# Mutating a minibinder against an invasion associated locus B protein

The starting design was a 79-residue minibinder modelled against an invasion associated locus B family protein from Alphaproteobacteria. All structures and binding effects described here were computed, and however reasonable they seem, none was measured.

Target sequence: MMRSVFVAAGVAAAALTLSQPASGQDQPPDKWVMYCSSDGGRDCGAQATIDGNSLLGQFLVMRYSAAYKKISVVGDGQGVRASIQVDSNPFISTSICGQGICQFDEGKSAELLQQLRTGSQIQVQLELQGTMAGPFTQSLRGFDRELQRAIQAQRGG

Starting binder: MKKVEVLRDASFSVKLEDGEEVELFVRITKENGKPKVRIIKMRGDKVIGTYVFEVDDDWPDLSKEELLEKILELMEEAQ

The predicted pose of the binder on its target:
């Protein structure tokens, strides 16, 4: 049924004219950067792009939201379980995975955060249907600094 | 076994023409001698799109503004 005929397939030329200043993070040497939502900074946190050496250019983003106190792993494929290990601590896992995002509940996020602020590196692992991606290693250099920046921005910009 | 070389990572916070605010996570690689761009589009805490395009060799060197413009153009054409 071709009901979508009312949707003008018009080119959104305004999208081409958006000179939207992005966060400007083209080349993050430390990998961890602060982010803030555009709604006046009501959701700020720290995030990093995780290199996937074996994934043909695929990547993950690990994010901690200071506003919601939750860790999530964002991928460009469907995960069924994400796991994070800080240094030599046990892996902590979540199966709360929606389309493209796996989220750690409040308790797991608090445990991970405690480890992240004093740790040196993480390993991030994503289980796909029947296979395992990772673990991928990421330095924690800069995480606490960027988290502190996010907390400061969260409270008053 | 072919290596994937990461050439550029970028992120953008964008207000689209319909007023929707999205985040774009962008990675440009060289895969089998060809540049590719991979894009994760988020709204809030949800991924609402993912894209992979083969692109020209000049993409790793575009300004942020040019890169964003070309990404938006490609995503619009893919719809």
């Amino acid at each position: 049924m071709m009901r979508s005929v009312f949707v003008a397939a018009g080119v959104a030329a305004a999208a081409l004219t958006l000179s939207q200043p992005a966060s400007g993070q083209d080349q993050p040497p430390d990998k961890w950067v602060m982010y803030c939502s555009s709604d006046g900074g009501r959701d700020c946190g720290a995030q990093a792009t995780i290199d996937g050496n074996s994934l043909l250019g695929q990547f993950l983003v690990m994010r901690y939201s200071a506003a919601y106190k939750k860790i999530s792993v964002v991928g460009d494929g469907q995960g069924v379980r994400a796991s994070i290990q800080v240094d030599s601590n046990p892996f902590i896992s979540t199966s709360i995975c929606g389309q493209g995002i796996c989220q750690f509940d409040e308790g797991k996020s608090a445990e991970l955060l405690q480890q992240l602020r004093t740790g040196s590196q993480i390993q991030v692992q994503l289980e796909l249907q029947g296979t395992m991606a990772g673990p991928f290693t990421q330095s924690l250099r800069g995480f606490d600094r960027e988290l502190q920046r996010a907390i400061q921005a969260q409270r008053g910009g | 076994m072919k290596k994937v070389e990461v050439l550029r990572d970028a992120s953008f916070s964008v207000k689209l023409e319909d007023g929707e605010e999205v985040e774009l996570f962008v990675r440009i690689t060289k895969e089998n001698g060809k540049p590719k761009v991979r894009i994760i589009k988020m709204r809030g805490d949800k991924v609402i799109g993912t894209y992979v395009f083969e692109v020209d060799d000049d993409w790793p060197d575009l300004s942020k503004e040019e890169l964003l413009e070309k990404i938006l153009e490609l995503m619009e054409e893919a719809q």

The binder laid its strands across the target's sheet and neighbouring loops. Binder F25 rested on target F59, V61 and R63, while binder E23 and R27 formed salt bridges with target R63 and D51, respectively. Binder R38 hydrogen-bonded to the target backbone at L56 and G57, and binder M42 and V47 lay against target V74 and G100. This design served as the first running best.

## D45F

The D45F mutant was predicted to bind more tightly than the running best. In a binder loop, D45 had only grazed target I101 and Q103, whereas F45 packed against target Y68 and Q103. The ring probably covered this surface better than a small, charged side chain could. The mutation was kept.

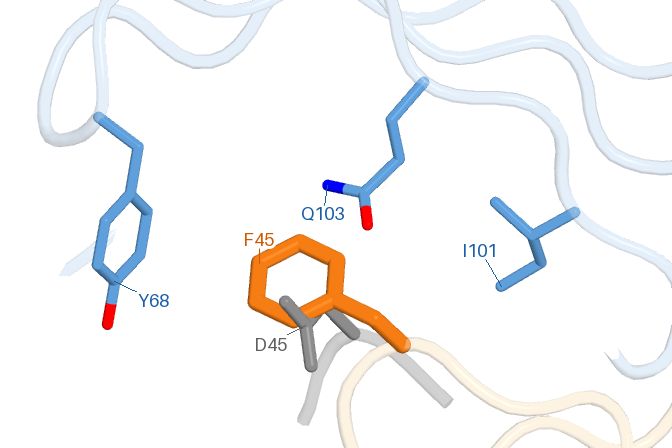
D45F beside target Y68, I101 and Q103, with the old side chain gray, the new one orange and target residues blue. The close-ups each come from a single predicted structure, whose polar contacts are dashed; some don't hold up in repeat predictions, and the text doesn't count them.

## S11A/F25K

In the model, S11A/F25K sharply lowered affinity, leaving no reliable pose. On the binder's first strand, S11 had hydrogen-bonded to target Q47; on the second, F25 had covered target F59, V61, R63 and V74. Lysine seemed ill suited to that largely nonpolar patch, but the lost serine hydroxyl may also have mattered.

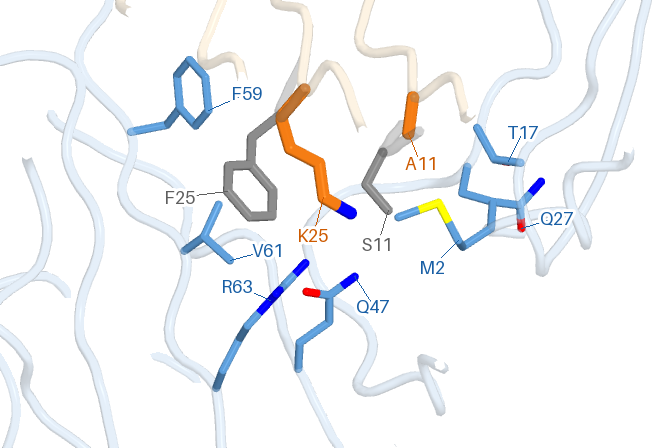
S11A/F25K with target residues including Q47, F59, V61 and R63.

## M42K/K64E

The predicted effect of M42K/K64E was stronger binding. On the binder's third strand, K42 retained methionine's contact with target V74 and added I101, presumably through its hydrocarbon stem, despite lying near the positive target R63. In the binder's helix, E64 gave up lysine's contacts with target Q25 and D26. The pose shifted, and binder R8 lost its salt bridge to target D26. Neither mutation could be credited alone, and both were carried forward.

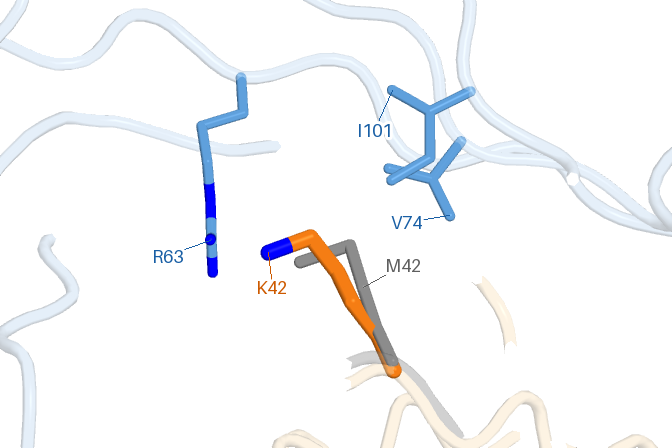
M42K beside target R63, V74 and I101.

## D9Y

Introduced into the binder's first strand, D9Y reduced the predicted affinity. Aspartate had packed against target T49; tyrosine kept that contact, reached target Q27 and hydrogen-bonded to target D51 in a shifted pose. These added contacts did not explain the decline.

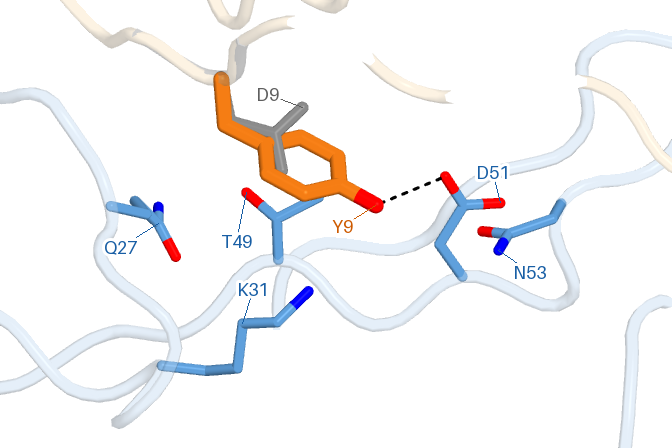
D9Y near target Q27, T49 and D51, with the old binder superposed on the new pose.

## K2L/I28V

For K2L/I28V, computed affinity went up. Near the binder's N terminus, K2 had scarcely reached target L55, whereas L2 nestled against both L55 and L56, a natural pairing of nonpolar side chains. Binder position 28 made no lasting target contact before or after. The pose also shifted, bringing binder S13 against target S38. The leucine contact was a plausible cause, though never isolated, and both mutations joined the running best.

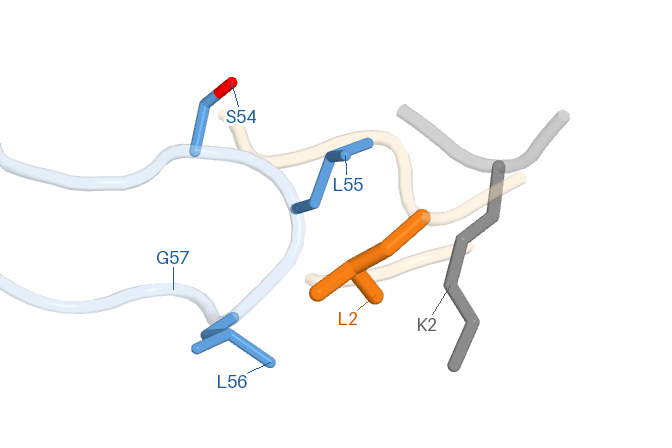
K2L beside the target loop from S54 to G57.

## E23K

The E23K mutant was expected to bind far less tightly than the running best, and it had no dependable pose. Binder E23, on the second strand, had formed a salt bridge with target R63. Reversing its charge probably replaced attraction with repulsion.

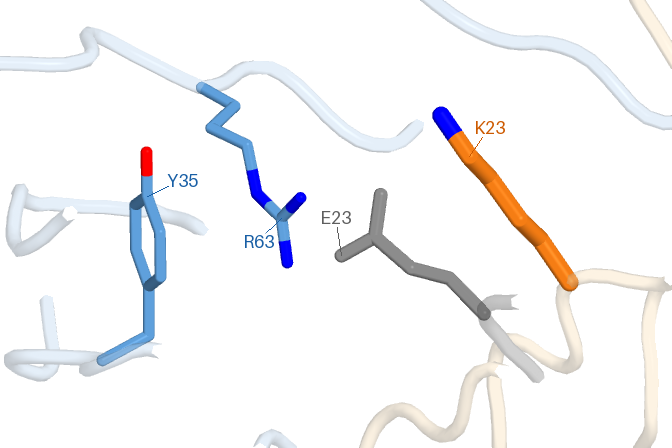
E23K near target Y35 and R63.

## D9A/F45M

According to the model, D9A/F45M greatly lowered affinity. Binder A9 still touched target T49, and binder M45 packed on target I101 as well as the Q103 that phenylalanine had contacted. The pose shifted, but the contacts offered no clear reason for so large a loss.

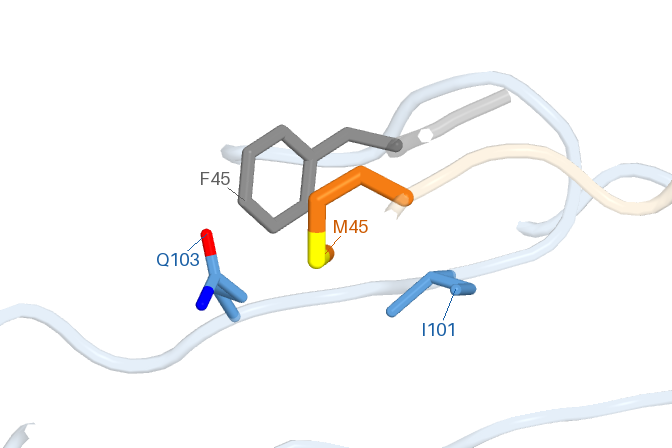
F45M beside target I101 and Q103.

## R27M

The predicted effect of R27M was much weaker binding, with no settled pose. On the binder's second strand, R27 had paired with target D51 and leaned on target F59, although it also lay near the positive target K31. Methionine could offer packing but no charge, which suggested that the salt bridge outweighed any nearby repulsion.

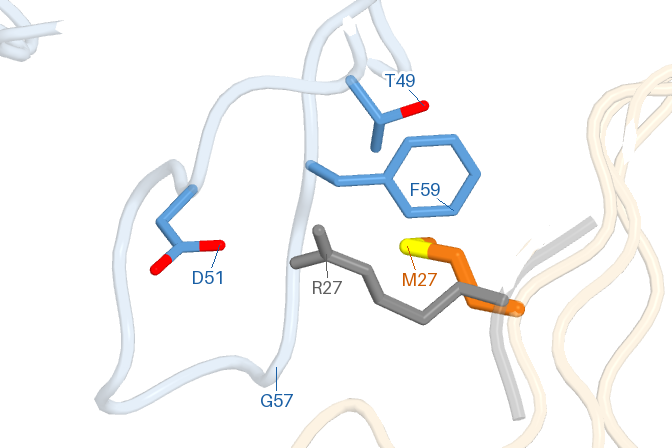
R27M near target T49, D51 and F59, with the mutant superposed on the earlier pose.

## L2Y/R27N

Together, L2Y/R27N severely compromised the modelled affinity. Binder Y2 lost leucine's hold on target L55 and L56. In a shifted pose, binder N27 still touched target F59 but offered D51 only a neutral hydrogen bond in place of the salt bridge. Either loss could have contributed.

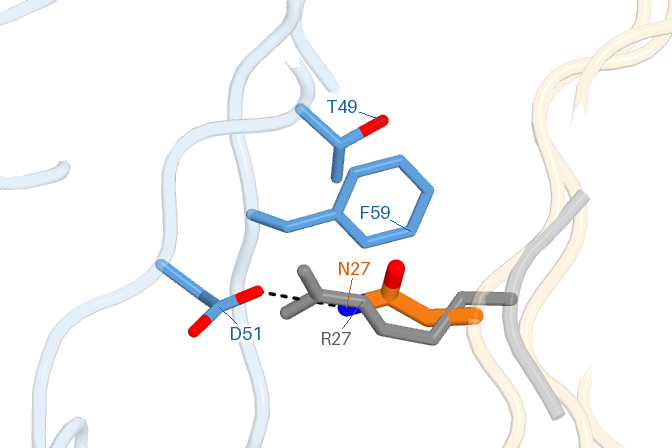
R27N beside target T49, D51 and F59.

## E23R/R27F

For E23R/R27F, predicted affinity fell steeply, and no convincing pose emerged. The mutations removed the binder's salt bridges to target R63 and D51, and position 23 again carried the same charge as its former partner. The result agreed with the single mutants at these positions.

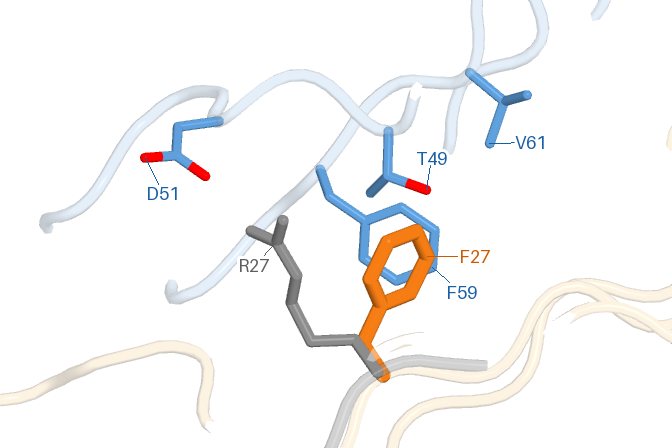
R27F near target D51, F59 and V61, with the mutant superposed on the earlier pose.

## E17D

The E17D mutant was predicted to bind about as well as the running best. In a binder loop, E17 had no steady partner, and the shorter D17 merely brushed target M2 as the pose shifted. This conservative mutation at the margin of the site was not retained.

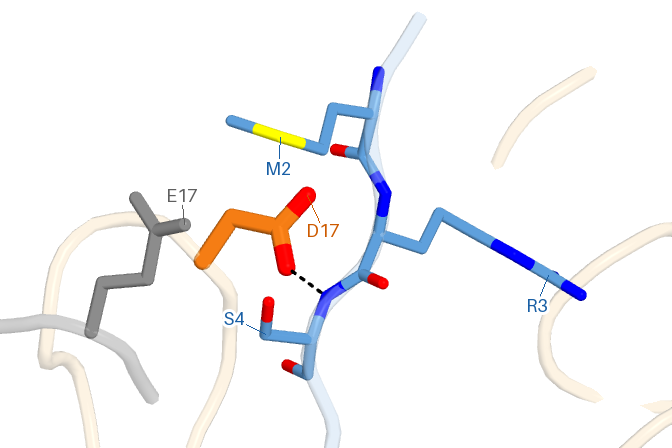
E17D near target M2, R3 and S4, with the old binder superposed on the new pose.

## D9L/V47S

In the model, D9L/V47S lowered affinity drastically and left the pose uncertain. Binder D9 had touched target T49. On the binder's fourth strand, V47 had packed against target G100 and shared a backbone hydrogen bond with target Q99. Serine, being polar and less inclined to form strands, might have loosened that pairing, though its effect could not be separated from that of D9L.

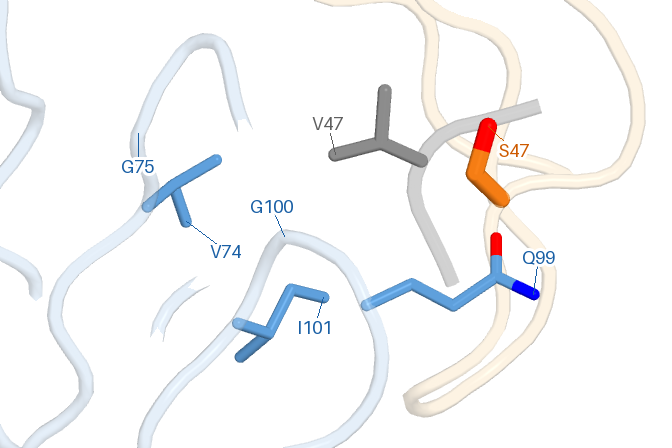
V47S with target residues including V74, Q99 and G100.

## V14Q

With V14Q, predicted binding became neither appreciably stronger nor weaker. On the binder's first strand, V14 had skimmed target S38, whereas Q14 packed against target F6. The pose shifted, and binder K15 gained a hydrogen bond to target S38 while binder S13 and F45 lost contacts. Gains and losses may have cancelled, and the running best stood.

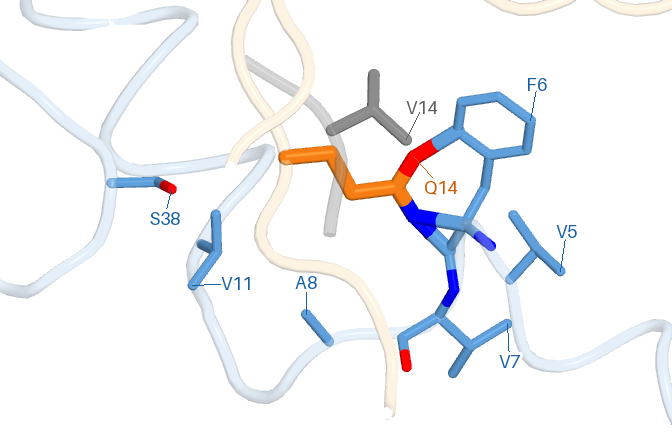
V14Q near target F6 and S38, with the old binder superposed on the new pose.

## S13N/E64A

Introducing S13N/E64A reduced the computed affinity. On the binder's first strand, S13 had packed against target S37 and S38; in a shifted pose, N13 kept S38 and hydrogen-bonded to the backbone of target C36. Binder A64 made faint contact with target D26, where glutamate had made no steady contact. These small exchanges left the decline unexplained.

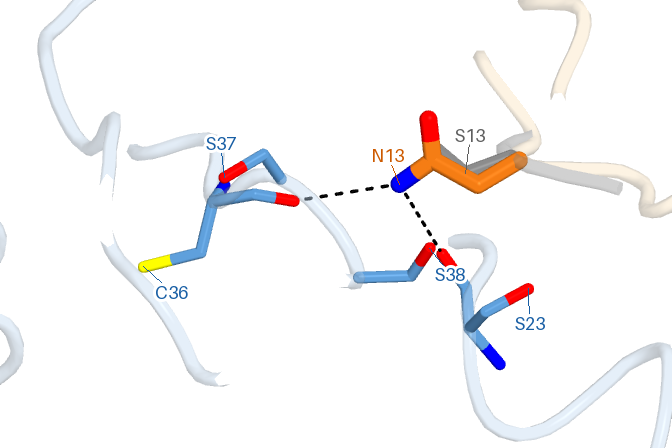
S13N near target C36, S37 and S38, with the old binder superposed on the new pose.

## R38M

For R38M, predicted affinity went down. From the binder's third strand, R38 had hydrogen-bonded to the backbone of target L56 and G57. Methionine packed against target G57 and F59 but could not donate such bonds. The pose shifted, and binder R27 lost its salt bridge to target D51, so the cost was probably both direct and indirect.

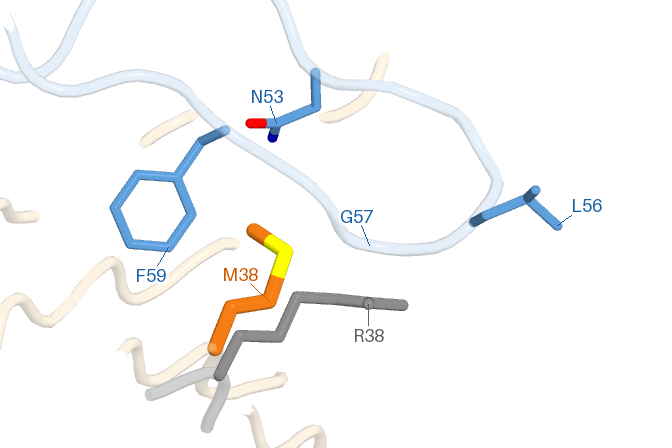
R38M beside target L56, G57 and F59.

## F45Q/L68V

The F45Q/L68V mutant was expected to bind less tightly than the running best. Binder Q45 replaced the ring's packing against target Q103 with a hydrogen bond, perhaps a poor exchange where water competes for polar groups. Position 68, in the binder's helix, had no steady target contact in either form, but an effect on the fold remained possible.

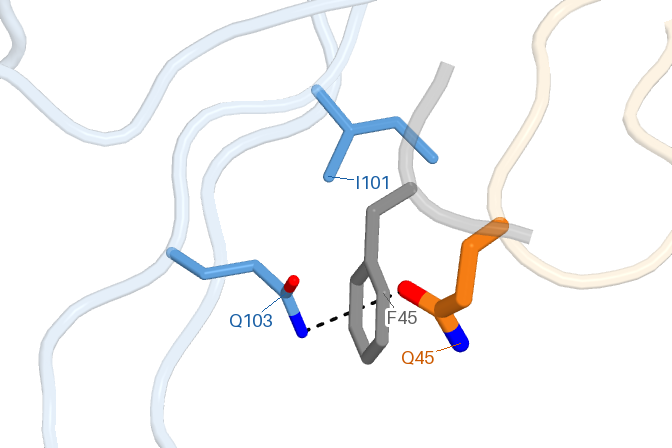
F45Q beside target I101 and Q103.

## K15L/V47T

According to the model, K15L/V47T strongly lowered affinity, and no trustworthy pose remained. Binder K15, on the first strand, had only lightly touched target S38. Threonine preserved the branched shape of binder V47 but swapped a methyl for a hydroxyl where valine had met target Q99 and G100. As with serine, polarity here was a possible cause, although K15L was not tested separately.

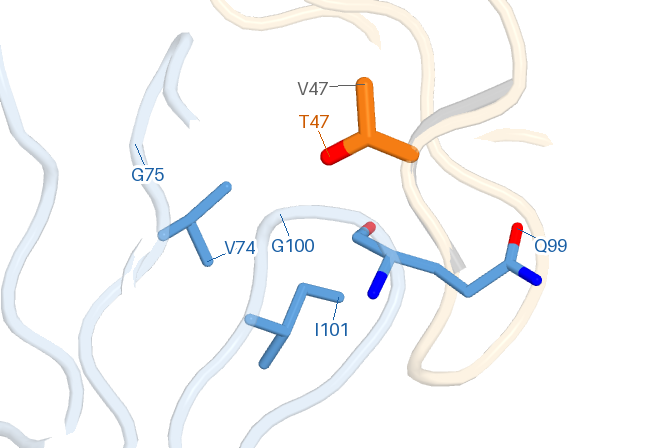
V47T near target Q99, G100 and I101, with the mutant superposed on the earlier pose.

## The final design

The best design overall carried K2L/I28V/M42K/D45F/K64E. It had a confidently modelled interface and was predicted to bind far better than the starting design.

Final binder: MLKVEVLRDASFSVKLEDGEEVELFVRVTKENGKPKVRIIKKRGFKVIGTYVFEVDDDWPDLSEEELLEKILELMEEAQ

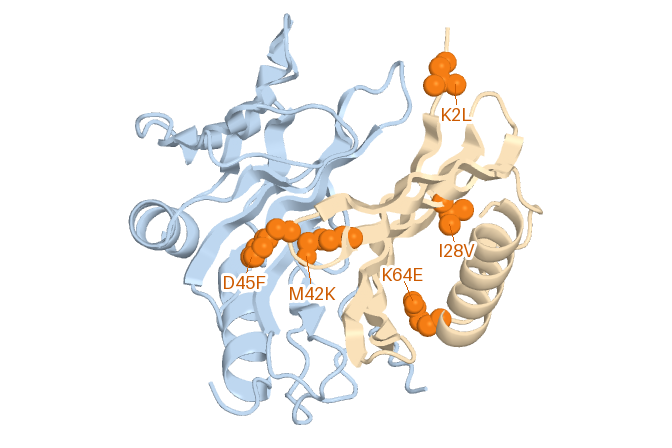
The final complex, with the target pale blue, the binder pale orange and the mutated side chains as orange spheres.

## What the target favored

The predictions favored a nonpolar centre flanked by matched charges. Single mutants gave the clearest evidence, supporting an acidic residue at binder position 23 for target R63, arginine at 27 for target D51, arginine at 38 for the target backbone at L56 and G57, and phenylalanine over aspartate at 45, beside target Q103.

Paired mutations gave more tentative support to an aromatic ring at binder position 25 over target F59, V61 and V74, leucine at 2 against target L55 and L56, lysine at 42 along target V74 and I101, and valine at 47 beside target Q99 and G100. None of the mutants replacing binder D9 matched the running best, whereas binder positions 14 and 17 each tolerated a substitution.

The predictions argued against a positive charge facing target R63 from binder position 23, against neutral replacements for R27 or R38, and, less firmly, against polar side chains at binder positions 25, 45 and 47.